Interviewer: How can a small helical binder cover a surface that mixes charged side chains, exposed backbone and nonpolar patches? That is the problem posed by this site on a bacterial MaoC-like domain-containing protein.

The target sequence is: MKVGQRLPDLVRTVTLTDMVAYGGATWDSHRLHYDPSFAVSAGMERPVVDGQMLGALFGEQLTRCLEKGQWISRLFFRNTAPTYANETVVCEAEVIGVDDGLTVIRLRASVGNRLVVAAAGAELSTTAM

The starting minibinder, 63 residues long, is: SSEAVATAESLARQIIHILRKPRPDWETVGNLLGALAGLLIRHPDSKRIQKAMRDVIAELKKQ

Folding the sequences together gives this model.
């Protein structure tokens, strides 16, 4: 990998079904993430995607792009705006540093022109195995 | 699919590698575990993805 390289985007429509199944698999079944009436009563347009699902998308994206011997040594993010059920998320990754077995990645996620994750990053380490 | 299986097996190896470090980065473990869970949900009948998750769970129990 080299500085300025864009890694392949991950494009995912996060369906309400995926959100319900994810809540079950992670034992996080908050009504905000699956109940339309509850979401509206809480001031949201529709059920909100669990923020952890966005970290999961980045983890999947980067894992598909790893070079031999690379592993994700750090992956962090902060949600900037809500992502709603059935929206299509585009995850973008750019190499911003390469030094001595460490690759630094800048991550972003958007729905159309709306940044849902504006500040995220990862470190890819190379281990002699 | 074969790509989903390869991704799940890579995620499992990465998570296990992180968990064996003296101070695991739990935020990273959580994000990668979320990715593996998502693959399992989308491929519920895949024996290899099921095994990848079982291997991670076995390592977590050692913690």
């Amino acid at each position: 990998m080299k500085v300025g390289q864009r890694l392949p985007d991950l494009v995912r429509t996060v369906t309400l079904t995926d959100m319900v199944a994810y809540g079950g698999a992670t034992w996080d079944s908050h009504r905000l993430h699956y109940d339309p009436s509850f979401a509206v009563s809480a001031g949201m347009e529709r059920p909100v995607v669990d923020g952890q699902m966005l970290g999961a998308l980045f983890g999947e994206q980067l894992t598909r792009c790893l070079e031999k011997g690379q592993w994700i040594s750090r992956l962090f993010f902060r949600n900037t705006a809500p992502t709603y059920a059935n929206e299509t998320v585009v995850c973008e990754a750019e190499v911003i540093g390469v030094d001595d077995g460490l690759t630094v990645i800048r991550l972003r996620a958007s729905v159309g022109n709306r940044l849902v994750v504006a500040a995220a990053g990862a470190e890819l380490s190379t281990t002699a195995m | 699919s074969s790509e989903a299986v390869a991704t799940a097996e890579s995620l499992a190896r990465q998570i296990i590698h992180i968990l064996r470090k003296p101070r695991p980065d739990w935020e990273t473990v959580g994000n990668l575990l979320g990715a593996l869970a998502g693959l399992l949900i989308r491929h519920p009948d895949s024996k290899r993805i099921q095994k990848a998750m079982r291997d991670v769970i076995a390592e977590l129990k050692k913690q």

Designer: The binder's first helix lies along the target's Thr63, Arg64 and Trp71, while its second runs from the strand around Leu75 across Gly55 and Glu60 to Ala21. Every structure and effect here is predicted, and none rests on measured binding.

Interviewer: What happens with Asn31Phe/Leu32Ile/Ile41Val, all in the second helix?

Designer: Computed binding goes down sharply. Phe31 keeps its neighbors but lacks the hydrogen bonds Asn31 makes to the target's Gln52 and Leu75 backbone. Ile32 only grazes the target's Gly59 and Ile72, and Val41 retains Ala21 but loses Tyr22 and Ala25. The edits arrive together, so none can be singled out.

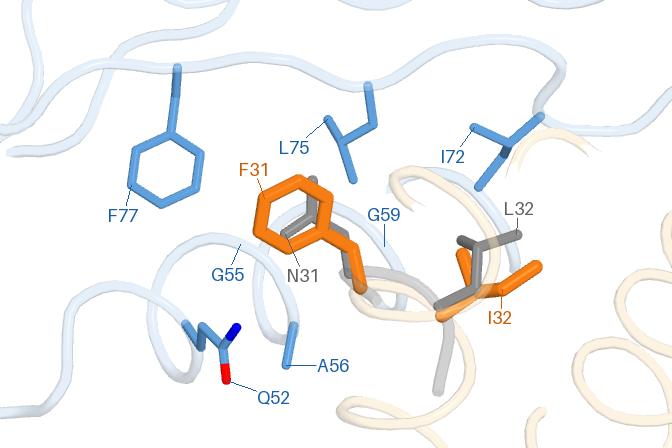
Asn31Phe and Leu32Ile are shown near target Gln52, Gly55, Ile72 and Leu75, with old side chains gray, new ones orange and target residues blue. Throughout, dashed lines are the polar contacts of just the one model drawn; the text goes by what most predictions agree on, which may be fewer bonds.

Interviewer: And Thr7Leu/Lys21Arg/Trp26Leu?

Designer: This variant scores above the start and becomes the baseline. Leu7 meets the target's Thr63 and Arg64 as threonine does, perhaps covering their nonpolar portions better. Arg21 replaces lysine against the target's Trp71, and position 26 has no steady target contact either way. The partners stay the same, so the source of the gain is uncertain.

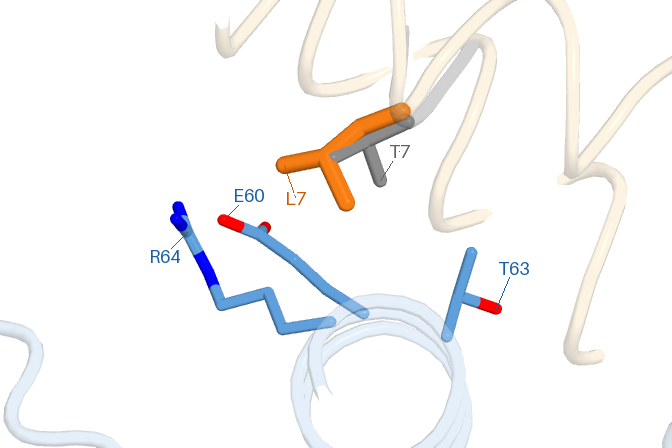
Thr7Leu is shown with target Glu60, Thr63 and Arg64.

Interviewer: What about Arg21Met/Asp25Glu/Arg42Glu?

Designer: It is a predicted loss. Met21 still rests on the target's Trp71, and loop residue 25 still skims Ser73 and Arg74. In the second helix, Arg42 forms a salt bridge with the target's Glu60, despite lying near Arg12. Glu42 gives that up and sits near the target's negative Asp18, a plausible cost.

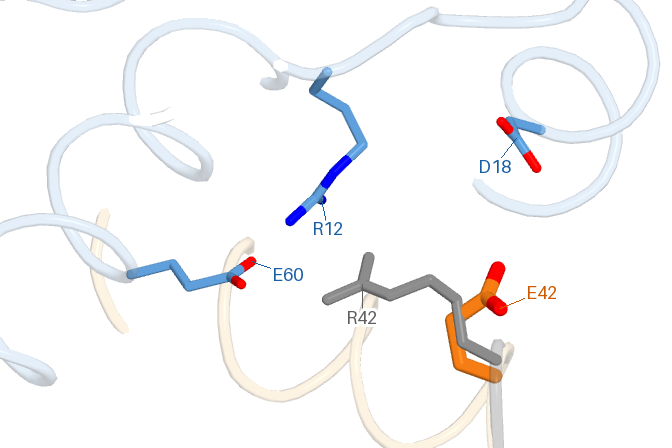
Arg42Glu appears among target Arg12, Asp18 and Glu60.

Interviewer: How does Asn31Asp fare alone?

Designer: It scores about level with the baseline, which stays. Asp31 remains against the target's Gly55 and Leu75 without the hydrogen bonds to Gln52 and the Leu75 backbone, and the binder's Glu27 loses its salt bridge to the target's Arg78. Those bonds seem dispensable, so similar size and polarity may matter more.

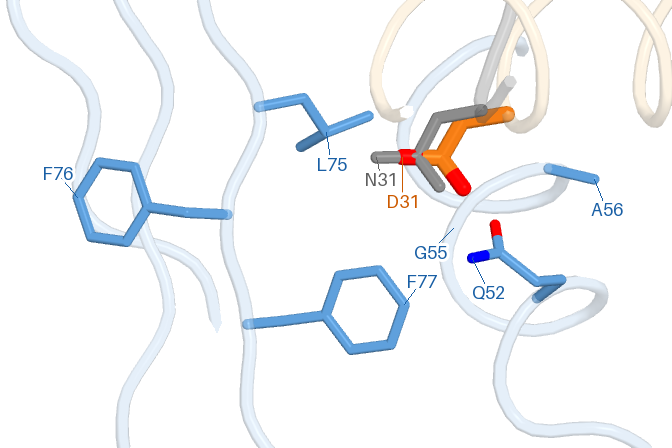
Asn31Asp is drawn beside target Gln52, Gly55 and Leu75.

Interviewer: What comes of Gln14Leu/His17Leu/Asn31Leu?

Designer: Affinity is expected to fall steeply, and no reliable binding pose emerges. In the baseline's first helix, Gln14 hydrogen bonds to the target's Thr63 and Ile72 backbone, and both it and His17 lean on Trp71. Leucine side chains cannot hydrogen bond, so target polar groups may be left unpaired here or around position 31.

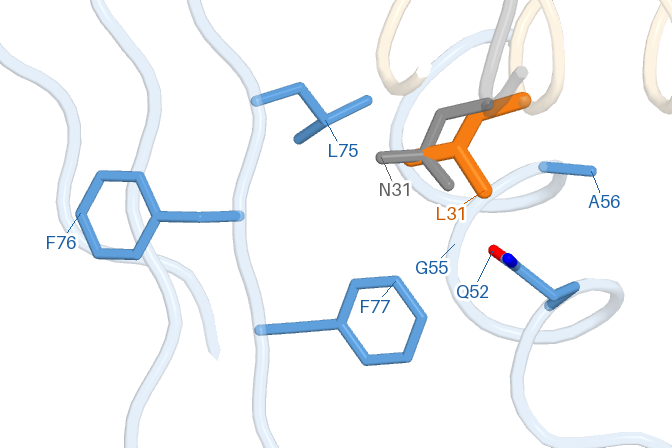
Asn31Leu is shown with target Gln52, Gly55 and Leu75.

Interviewer: And Gly30Trp/Arg42Glu?

Designer: The pair scores below the baseline. In the second helix, Trp30 preserves glycine's backbone hydrogen bond to the target's Gln52 and adds side-chain contact there. Glu42 again trades the bridge to the target's Glu60 for proximity to Asp18. That recurrence makes the charge reversal suspect, and tryptophan's own effect remains unknown.

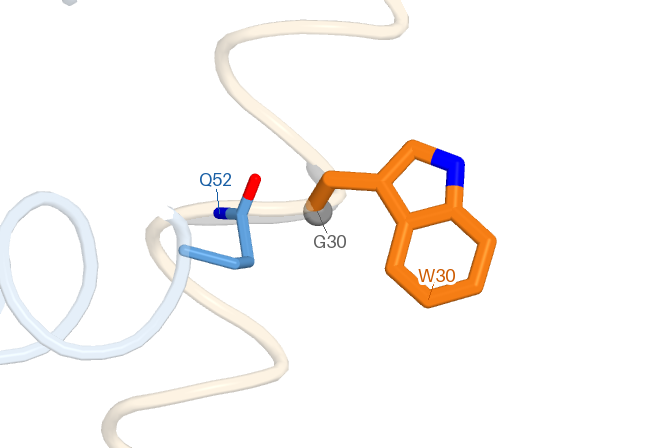
Gly30Trp appears next to target Gln52.

Interviewer: What does Leu7Glu do?

Designer: Computed binding goes down. Glu7 gains a salt bridge with the target's Arg64, but loses leucine's contact with Thr63 and approaches the like-charged Glu60. Repulsion and lost nonpolar contact probably outweigh the new pairing.

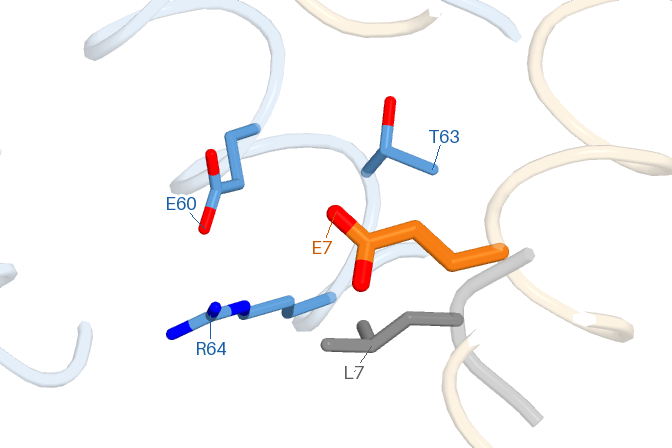
Leu7Glu is drawn with target Glu60, Thr63 and Arg64.

Interviewer: How about Leu11Met/Leu32Tyr/Arg42Tyr?

Designer: The predicted loss is large, and the binder's placement becomes uncertain. In the baseline, Leu11 in the first helix touches the target's Thr63, and Leu32 touches Ile72. Tyrosine may be too bulky at 32, and at 42 it cannot form the salt bridge to the target's Glu60, but these effects cannot be separated.

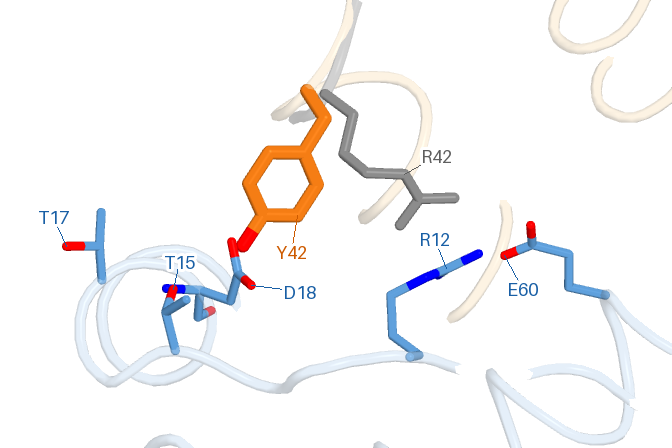
Arg42Tyr, laid onto the baseline's pose, is shown near target Arg12, Asp18 and Glu60.

Interviewer: And Glu3Arg/Gln14Leu/Ile41Ala?

Designer: This scores far below the baseline, with no trustworthy complex to inspect. Arg3 puts a positive charge where the first helix pairs with the target's Arg64, and Ala41 offers less surface to the target's Ala21. Leu14 again removes glutamine's hydrogen-bonding group, which suggests that group matters without proving it.

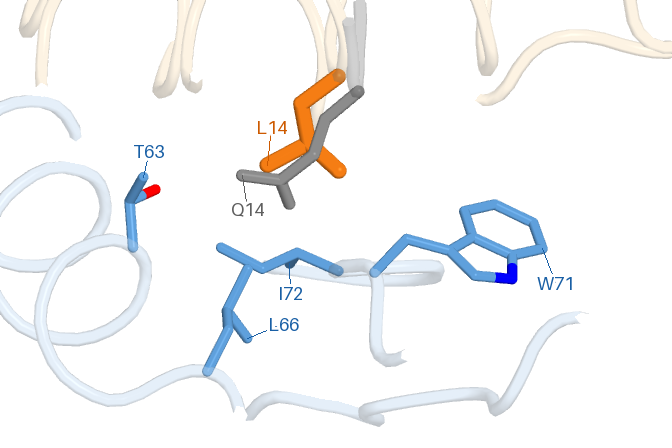
Gln14Leu appears among target Thr63, Leu66, Trp71 and Ile72.

Interviewer: What about Gly30Arg?

Designer: It is expected to enhance affinity and is carried forward. Arg30 lies against the target's Gln52 in place of the backbone hydrogen bond. The binder's Leu32 picks up the target's Gly59, while its Glu27 loses Phe76 and Arg78. A long side chain may add useful surface, and replacing flexible glycine may steady the helix.

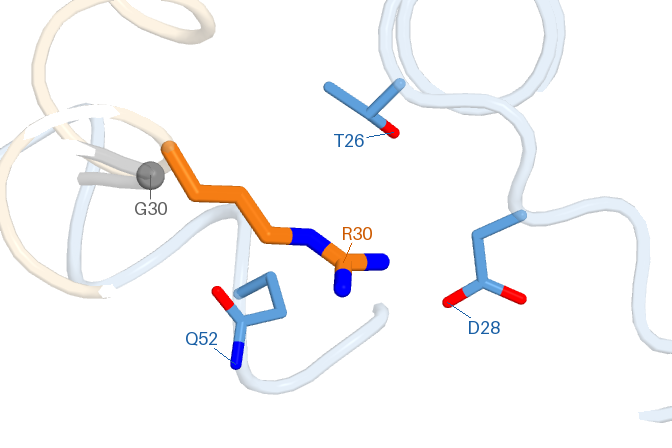
Gly30Arg is shown with target Thr26, Asp28 and Gln52.

Interviewer: What follows from His17Lys?

Designer: Computed binding is essentially unchanged, so His17 stays. Both residues touch the target's Trp71 and Met129, with some contacts shifting elsewhere. Lysine's carbon chain can apparently stand in for the ring.

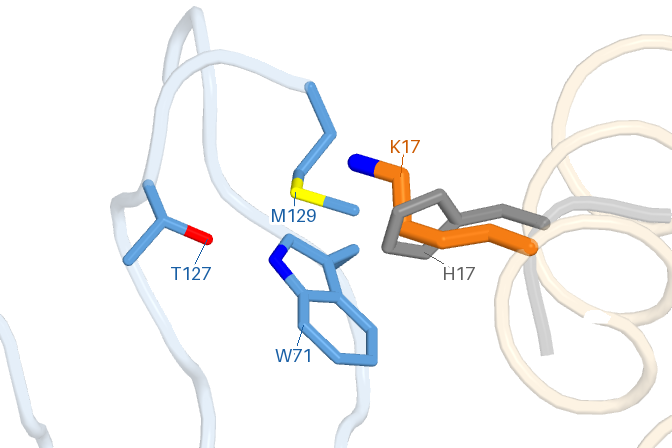
His17Lys is drawn beside target Trp71, Thr127 and Met129.

Interviewer: And Asp25Glu by itself?

Designer: There is no clear predicted gain or loss, and the baseline holds. The longer loop residue brushes the target's Leu75 as well as Ser73 and Arg74, probably too lightly to matter. This also points toward the other edits in Arg21Met/Asp25Glu/Arg42Glu as the cause of that loss.

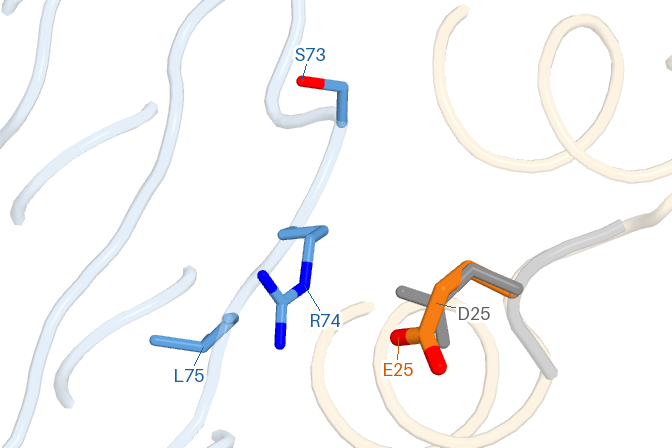
Asp25Glu appears with target Ser73, Arg74 and Leu75.

Interviewer: How does Thr28Ser/Ala35Glu, in the second helix, compare?

Designer: Computed binding drops heavily, and the prediction settles on no dependable arrangement. The baseline's Thr28 touches the target's Ile72 and hydrogen bonds to the Leu75 backbone, while Ala35 nestles against Ala56 and Glu60. Serine keeps the hydroxyl but drops a methyl. Glutamate may crowd the target's helix and repel Glu60.

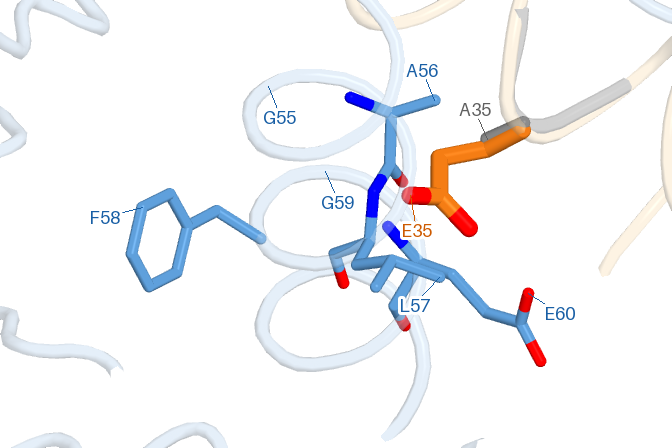
Ala35Glu, laid onto the baseline's pose, is shown near target Ala56, Gly59 and Glu60.

Interviewer: What about Arg30Lys/Ile41Val?

Designer: That is a predicted gain, and both edits enter the baseline. Lys30 keeps the target's Gln52 and also reaches Thr26, while Val41 touches Ala21 as isoleucine does. The added contact may help, though neither edit is isolated. Valine is tolerated here, which shifts suspicion for the first variant's loss toward positions 31 and 32.

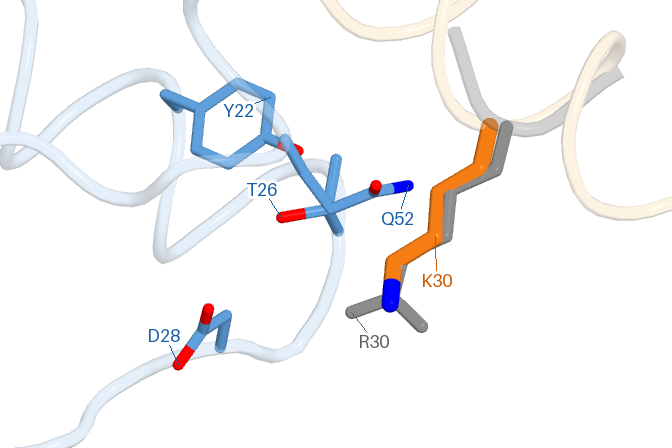
Arg30Lys is drawn with target Tyr22, Thr26, Asp28 and Gln52.

Interviewer: And Leu32Met?

Designer: It is expected to reduce affinity greatly. Met32 touches the target's Ile72 instead of Gly59, and the binder's Gln14 loses contact with the target's Leu66. Those small shifts hardly explain so large a drop. Leucine's shape may matter, since the variants with isoleucine or tyrosine here also score far lower.

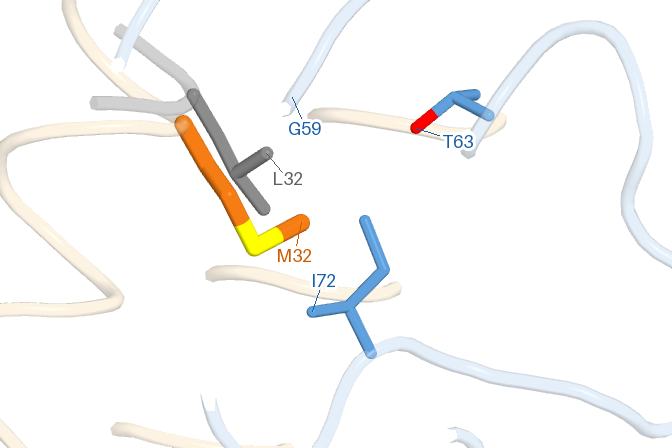
Leu32Met appears among target Gly59, Thr63 and Ile72.

Interviewer: What happens with Leu11Phe/His17Tyr?

Designer: Computed binding goes down, and neither edit is kept. Phe11 adds the target's Glu60 to its Thr63 contact, and Tyr17 adds Thr127 to Trp71. However, the binder's Gln14, Arg21 and Ala35 lose contact with the target's Leu66, Trp71 and Glu60, respectively. The larger rings may displace their neighbors.

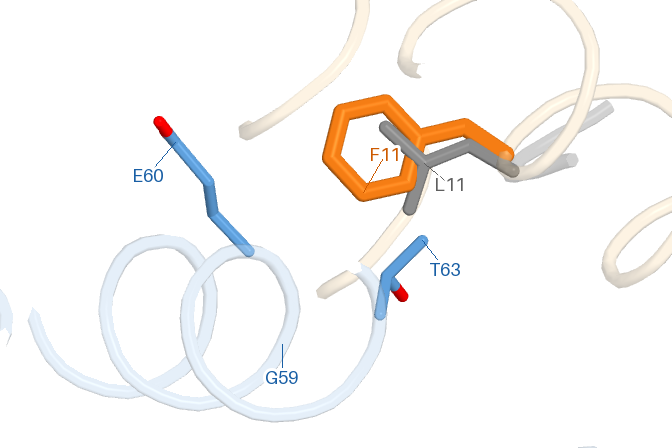
Leu11Phe is shown with target Gly59, Glu60 and Thr63.

Interviewer: Which design comes out best overall?

Designer: The one carrying Thr7Leu/Lys21Arg/Trp26Leu/Gly30Lys/Ile41Val. It scores far above the start, with a confidently predicted interface.

Its sequence is: SSEAVALAESLARQIIHILRRPRPDLETVKNLLGALAGLLVRHPDSKRIQKAMRDVIAELKKQ

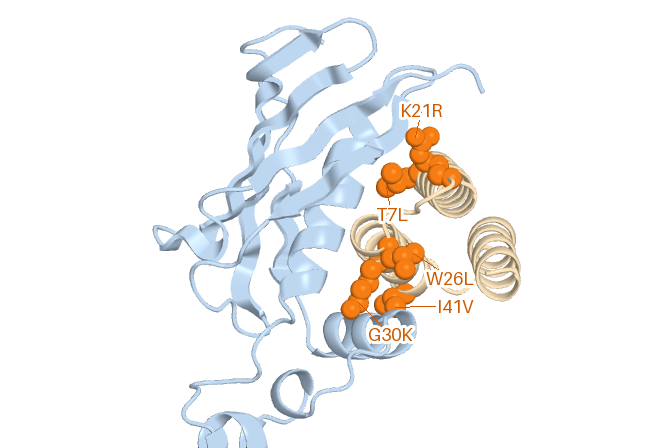
The whole final complex shows the target in pale blue and the binder in pale orange, with side chains that differ from the start as orange spheres.

Interviewer: So what does this target want from a binder?

Designer: On the first helix, the predictions favor nonpolar Leu7 and Leu11 over the target's Thr63, and Gln14 hydrogen bonding to Thr63 and the Ile72 backbone. Histidine or lysine at 17 joins Ile18 and the loop's Arg21 around the target's Trp71.

On the second helix, they favor Thr28 at the target's Leu75 backbone, a long positive residue at 30 against Gln52, and compact, polar asparagine or aspartate at 31. Leu32 and small Ala35 fit against the target's helix at Gly59 and Ala56, valine suffices at 41, and Arg42 pairs with the target's Glu60.

They argue most directly against glutamate at 7 and methionine at 32. On evidence from combined edits, they also disfavor glutamate at 35 or 42, nonpolar replacements at 14 or 31, and larger rings at both 11 and 17.